# Designing a minibinder for Cro

This site on the DNA-binding transcriptional regulator Cro poses a mixed chemical problem. Leucine, valine, proline and phenylalanine side chains lie between a basic patch and an acidic C-terminal tail, so a binder has to cover nonpolar surface while leaving nearby charges paired or solvated.

Target sequence: MSQTSTFQSLVGYFGTQIKTAELLKVDQATVSGWVRGKHGMSPAVALRAQKLTGGAFTAAQLCPSVFTEPPLDEVASQ

Starting binder, 85 residues: SREYLRNIVRLWESPFRRVVRLALKAIKAGGDAKAADKQVTGPESKKIAAELNELLKDPNTVATLERHVAHLEKASKIARAKLAA

Modelled complex:
Amino acid sequence: MSQTSTFQSLVGYFGTQIKTAELLKVDQATVSGWVRGKHGMSPAVALRAQKLTGGAFTAAQLCPSVFTEPPLDEVASQ
Amino acid sequence: SREYLRNIVRLWESPFRRVVRLALKAIKAGGDAKAADKQVTGPESKKIAAELNELLKDPNTVATLERHVAHLEKASKIARAKLAA
């Protein structure tokens, strides 16, 4: 699933871009930027979204640049 | 690839992870995450510390970050060892 599809699903979970912005404490323009692929979500906002959705969206899904966890066997095999 | 290994080390040493480690250490010592704000310098790290102060009041968020930090510490040690070889 693409990053923009993930953000579209998150907006659908909260209902609207306006509600998403309010709940995540960001500007609506920021939410629009996620959905359009203009920018990524910050790690703090990703943690807030994980908390508010009860883990339905994880911080790793929302901010993989920060929360990706490389498998230890893959690291060892390099 | 060595670039893959370097990226793991870079991720472990990021400003975000540094502030998280300080905040978790303060919580384990019986304080709260606010103590991390006093141990960091620069506007980026202080912004991160302020954002984490609220989030780390949730025990599930603390648990998430503890597991994440422990995982990346292990990955970073492996990556550093391979880069030194």

Every structure and every effect on binding described here comes from computation, not experiment. A script chooses the edits, and each mutant is built on and compared with the best design so far. Target residues are always labelled Cro; all others belong to the binder.

## The central patch and its charged rim

The first mutant is S1F/L65F/L72I/A79G. The S1 backbone hydrogen-bonds to Cro Q78, while in helix 5, L65 rests on Cro L47, L72 meets Cro P70 and A79 grazes Cro V75. After these edits, the binder is predicted to bind far more loosely, and the mutant is dropped. No reliable pose emerges, so contacts cannot explain why. Phenylalanine may crowd the interface, or glycine may weaken the helix.

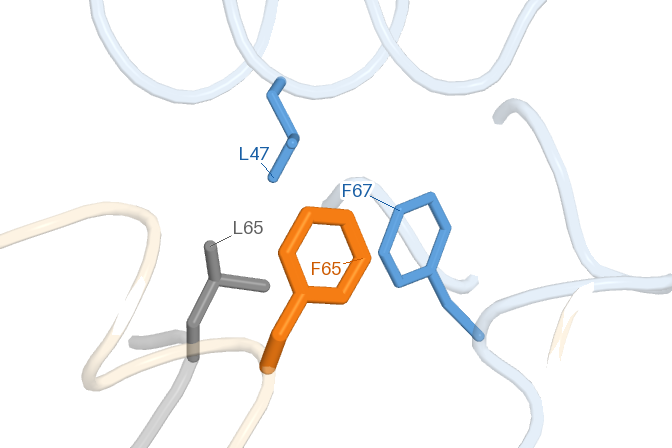
L65F beside Cro L47 and F67, with the old side chain gray, the new one orange and target residues blue. The close-ups each come from a single predicted structure, whose polar contacts are dashed; a bond that most other predictions lack is treated as absent in the text.

F16L/D58Y changes F16, which covers Cro P43, V66 and F67, and loop residue D58, which lies against Cro K51. Its computed annotation is strongly affinity-reducing, and it is discarded. L16 misses Cro F67, Y58 has no lasting partner, and T64 loses its hydrogen bond to Cro Q50. Leucine may underfill the patch, though either edit could be responsible.

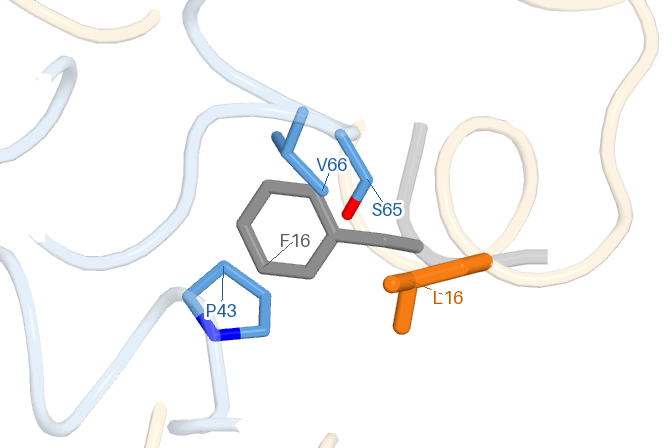
F16L near Cro P43, S65 and V66, with the old binder laid onto the new pose.

In L5F/L11T/E54Y/K74S, the original L5 touches Cro Q78, L11 grazes Cro S65 and V66, E54 forms salt bridges with Cro K25 and R48, and K74 meets Cro L72. According to the structural model, the edits decrease binding, and they are dropped. F5 and S74 keep their partners, but T11 disengages and Y54 merely leans on Cro R48. Lost charge pairing plausibly contributes.

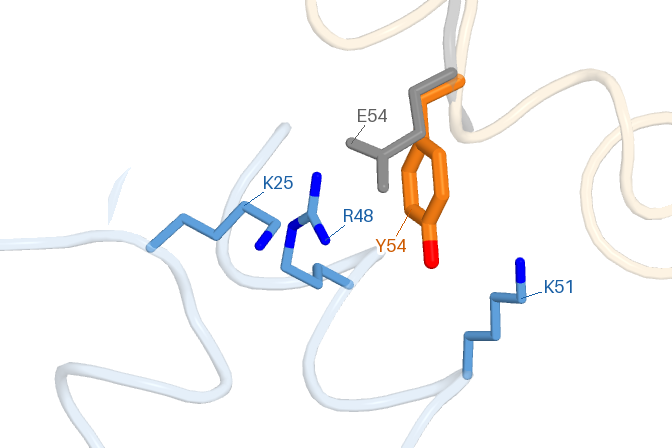
E54Y beside Cro K25, R48 and K51.

E3R/T41K/H68V alters E3 and T41, neither in steady contact with Cro, and H68, which touches Cro F67 and hydrogen-bonds to Cro E69. For this mutant, predicted affinity improves, and it becomes the best design so far. R3 and K41 remain unengaged. V68 meets Cro F67, now joined by T64 and L65, although the bond to Cro E69 goes, as does R17's to the Cro V66 backbone. Better burial of the phenyl ring may outweigh those losses.

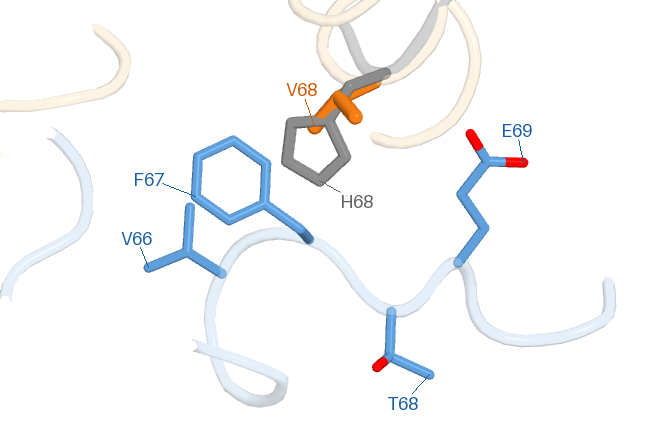
H68V beside Cro V66, F67 and E69.

## Along Cro's tail

In L55V/K74E/A75V/I78T, the original L55 on helix 4 nestles among Cro A44, L47 and R48. On helix 5, K74 touches Cro L72, A75 skims the tail, and I78 covers Cro L72, V75 and A76. After these edits, the binder is expected to bind much more loosely, so none is kept. The new V75 reaches Cro L72 and V75, but V55 scarcely reaches the target and T78 loses Cro L72. The smaller side chains probably bury less nonpolar surface.

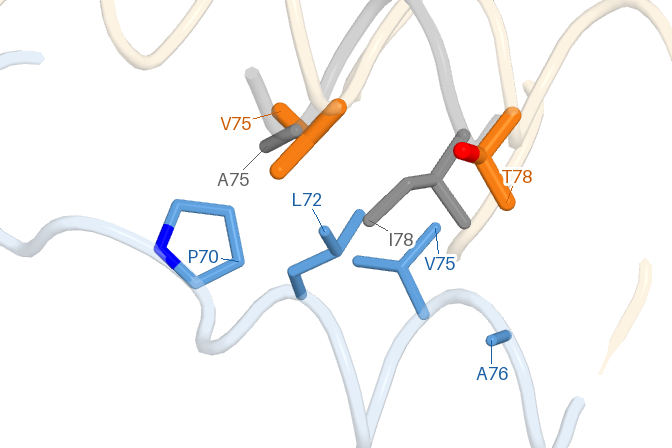
I78T and A75V against Cro L72, V75 and A76.

Y4Q/T64H replaces Y4, which lies across Cro E74, V75 and Q78, and T64, which hydrogen-bonds to Cro Q50 and touches Cro F67. The predicted annotation is affinity-enhancing, and both edits carry forward. Q4 hydrogen-bonds to Cro Q78, while H64 keeps threonine's partners. Histidine may fill the space better while remaining polar, but neither edit is tested alone.

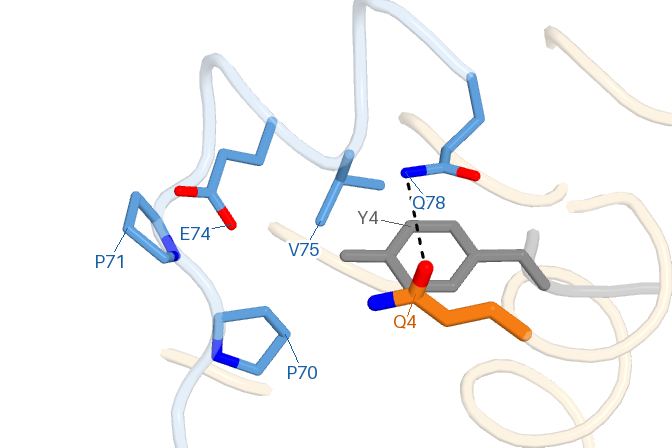
Y4Q beside Cro E74, V75 and Q78.

Q4Y/L11N edits helix 1, where Q4 bonds to Cro Q78 and L11 now rests on Cro V66. In the model, the pair greatly decreases binding and is dropped. Y4 touches Cro V75 and Q78, and N11 stays against Cro V66 while hydrogen-bonding to the Cro S65 backbone. That bond may not repay the cost of removing an amide from water.

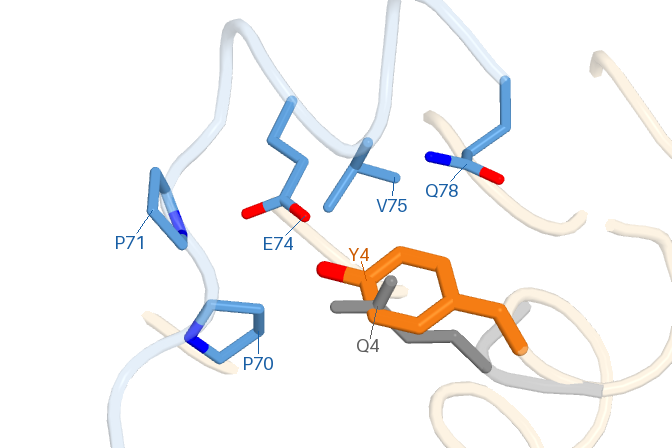
Q4Y near Cro P70, V75 and Q78.

Q4Y/V20L/A23K/H71N combines the same position 4 edit with changes to the noncontacting V20 and A23, and to H71, which spans Cro E69, P70 and L72. For this mutant, computed affinity declines, and it is set aside. N71 preserves histidine's hydrogen bond to the Cro P70 backbone but loses its packing against Cro P70 and L72, suggesting that the ring matters too.

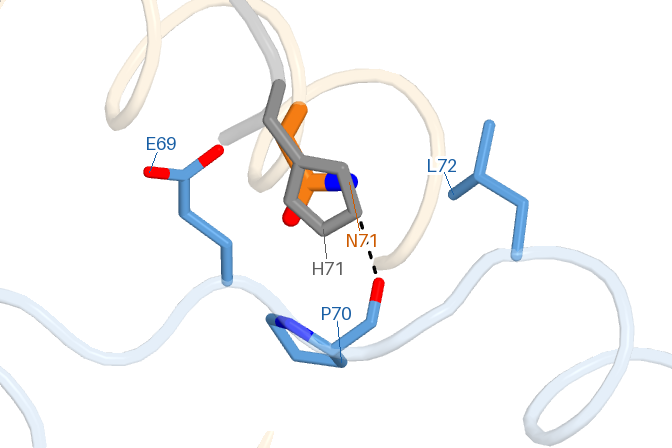
H71N beside Cro E69, P70 and L72.

## The face formed by helices 4 and 5

L55D/D58Q/R67Y/H71S replaces L55 at Cro A44, L47 and R48, H71 around Cro P70, and the salt-bridge partners of Cro K51 and E69, the binder's D58 and R67. After these edits, predicted binding is far looser, and the mutant is dropped. The binder cannot be placed with confidence. Putting aspartate into leucine's partly nonpolar seat is one possible cause.

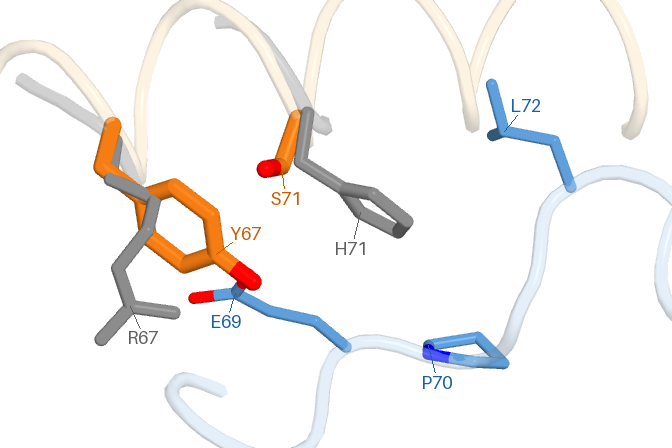
H71S and R67Y near Cro E69, P70 and L72, with the mutant laid onto the earlier design's pose.

L11Y/E51L/L55W/H64N changes L11 at Cro V66, E51 and L55 around Cro A44, and H64 at Cro Q50. The computed annotation is strongly affinity-reducing, and nothing is kept. The pose is too uncertain to interpret, though tryptophan and tyrosine may be too bulky for these leucine sites.

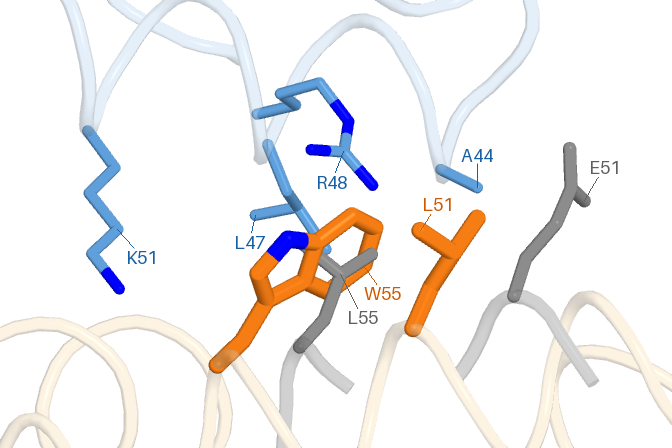
L55W and E51L beside Cro A44, L47 and R48.

## Helix 1 and its neighbours

In S1P/I8K/D58K/K82R, the original S1 bonds to Cro Q78, I8 touches Cro V75, D58 pairs with Cro K51, and K82 hydrogen-bonds to the backbone of Cro A76 and Q78. According to the model, binding decreases sharply, so the edits are discarded. No dependable complex is available to explain this. K8 might bury a charge, and K58 might repel Cro K51.

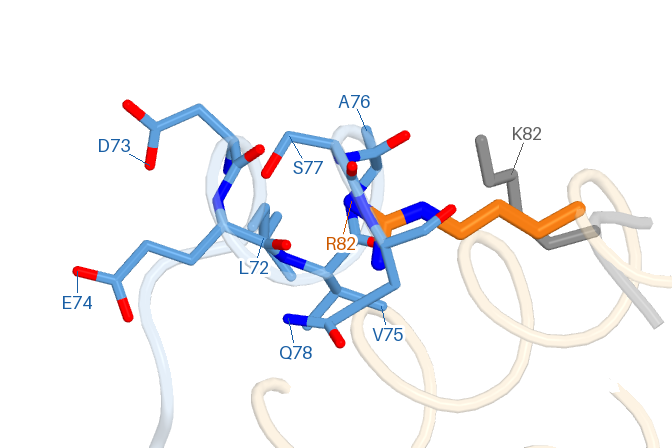
K82R near Cro A76, S77 and Q78, with the mutant laid onto the earlier design's pose.

Q4Y/L11N/K77D revisits Q4 at Cro Q78 and L11 at Cro V66, and also changes the noncontacting K77. For this mutant, predicted affinity declines steeply, and it is dropped. Y4 meets Cro V75 and Q78, D77 stays free, and N11 only brushes Cro S65. Losing leucine's nonpolar cover of Cro V66 is again a plausible cost.

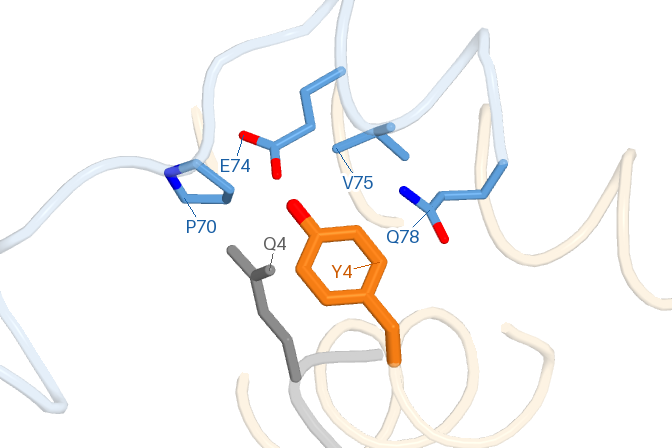
Q4Y beside Cro E74, V75 and Q78.

Q4E/L11A/V68I/H71L alters Q4 at Cro Q78, L11 at Cro V66, V68 at Cro F67 and H71 around Cro P70. After these edits, the binder is expected to bind far more loosely, and none is retained. Its placement is unresolved, so the cause is too. Alanine offers less surface, and leucine cannot supply histidine's side-chain hydrogen bond.

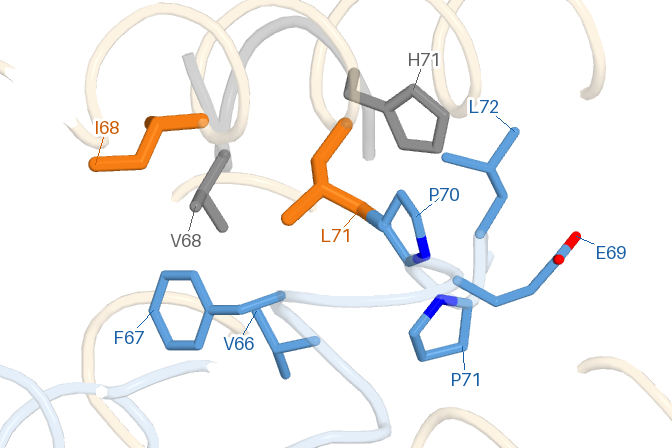
H71L and V68I near Cro F67, E69 and P70.

Q4Y/R17F/A23K/K77D changes Q4, bonded to Cro Q78, along with R17, A23 and K77, which currently lack steady partners. The predicted annotation is affinity-enhancing, making this the best design so far. Y4 spans Cro E74, V75 and Q78, and F17 on helix 2 settles against Cro V66. F16 takes over Cro F67 from V68, I8 regains Cro P70, and K23 and D77 stay free. Added nonpolar coverage is a likely reason, although no edit is isolated.

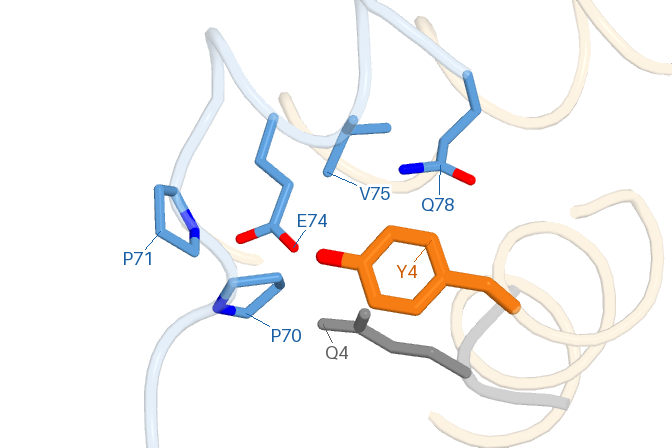
Q4Y near Cro P70, E74, V75 and Q78.

## Helix 5 and the interface edges

In L5Y/V68E/I78S, the original L5 touches Cro Q78, V68 skims Cro F67 and E69, and I78 covers Cro L72, V75 and A76. The model has these edits decreasing binding, and they are dropped. Y5 and S78 disengage, Y4 loses Cro E74 and V75, and E68 lies against Cro F67. A slacker hold on the tail, or charge beside the phenyl ring, could be responsible.

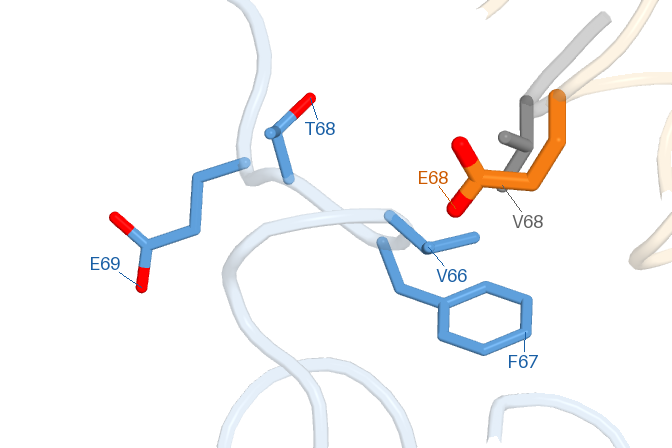
V68E beside Cro V66, F67 and E69.

L11Q/N60E/H64N/H71N replaces L11 at Cro V66, the noncontacting N60, and the histidines bonded to Cro Q50 and P70. For this mutant, modelled affinity declines, and it is not kept. Q11 still meets Cro V66, E60 pairs with Cro K51, and R67 pairs with Cro E69. However, N64 hardly reaches Cro Q50 and N71 loses Cro L72. The added salt bridges apparently cannot offset the other changes.

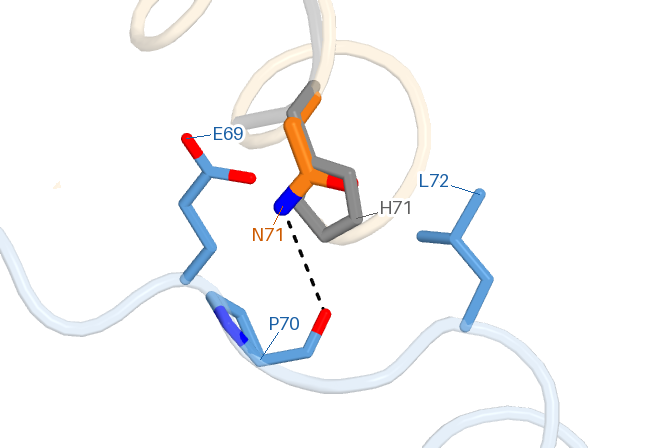
H71N near Cro E69, P70 and L72.

E54D/L65I/A79E changes E54, paired with Cro K25 and R48, along with L65 on Cro L47 and A79 at the edge of Cro V75. After these edits, the binder is predicted to bind more loosely, and the mutant is dropped. D54 keeps the salt bridges, but I65 loses Cro L47, and S1 and Y4 give up tail contacts. Altered packing seems a likelier cause than lost charge pairing.

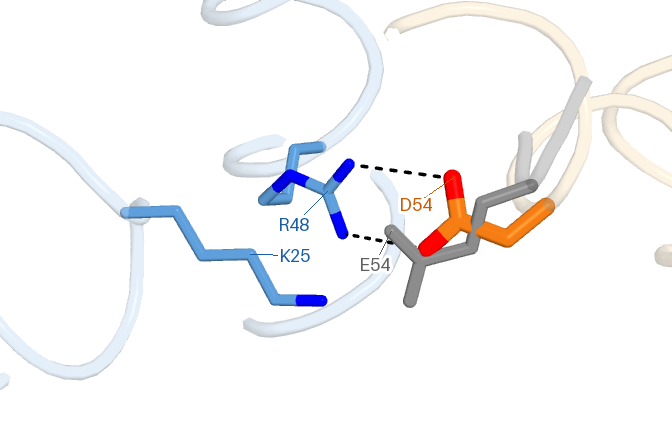
E54D beside Cro K25 and R48.

L5Q/E51P/D58E/K82R alters L5 at Cro Q78, E51 at Cro A44, D58 at Cro K51 and K82 at Cro A76 and Q78. The computed annotation is roughly affinity-neutral, so the best design so far stands. Q5 and R82 hydrogen-bond to the tail's backbone and P51 still meets Cro A44, while E58 only grazes Cro K51 and S1 loses its bond. Gains and losses may cancel.

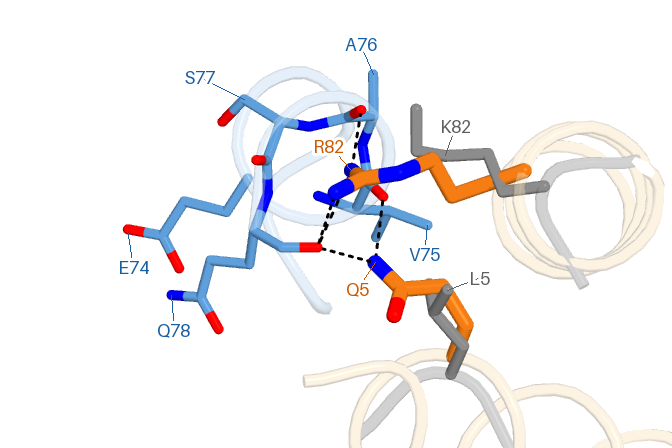
K82R and L5Q beside Cro V75, A76, S77 and Q78.

## The interface as a whole

The best design overall is E3R/R17F/A23K/T41K/T64H/H68V/K77D, with position 4 back to its original tyrosine. It is predicted to bind far better than the start, and its interface is modelled with confidence.

Final sequence: SRRYLRNIVRLWESPFFRVVRLKLKAIKAGGDAKAADKQVKGPESKKIAAELNELLKDPNTVAHLERVVAHLEKASDIARAKLAA

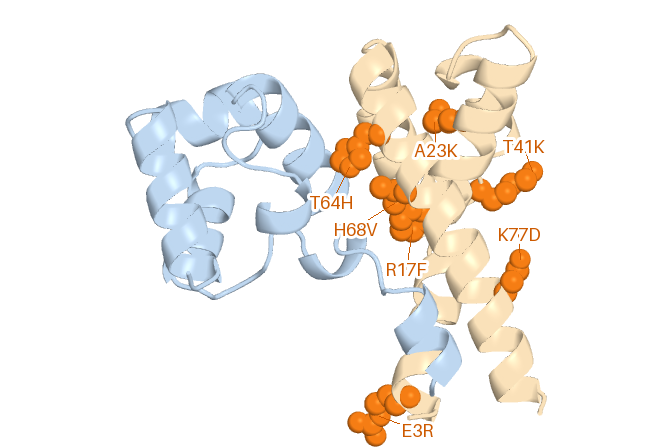
The final complex, with Cro pale blue, the binder pale orange and side chains that differ from the start as orange spheres.

Because the edits always come in groups, preferences at single positions are inferences. At the centre, the predictions favor nonpolar coverage: L11, F16 and F17 around Cro V66, and L55 and L65 against Cro L47. Along the tail they favor I8 and I78 around Cro V75, while position 4 accepts tyrosine or glutamine.

Around this surface, the predictions favor matched polar groups: an acid at 54 for Cro K25 and R48, D58 beside Cro K51, histidines at 64 and 71 for Cro Q50 and the Cro P70 backbone, and a basic hydrogen-bond donor at 82 for the tail's backbone. They disfavor every mutant that replaces L11, L55, L65 or H71, or makes position 78 polar. Extra hydrogen bonds and salt bridges are not expected to reliably make up for disturbing that packing.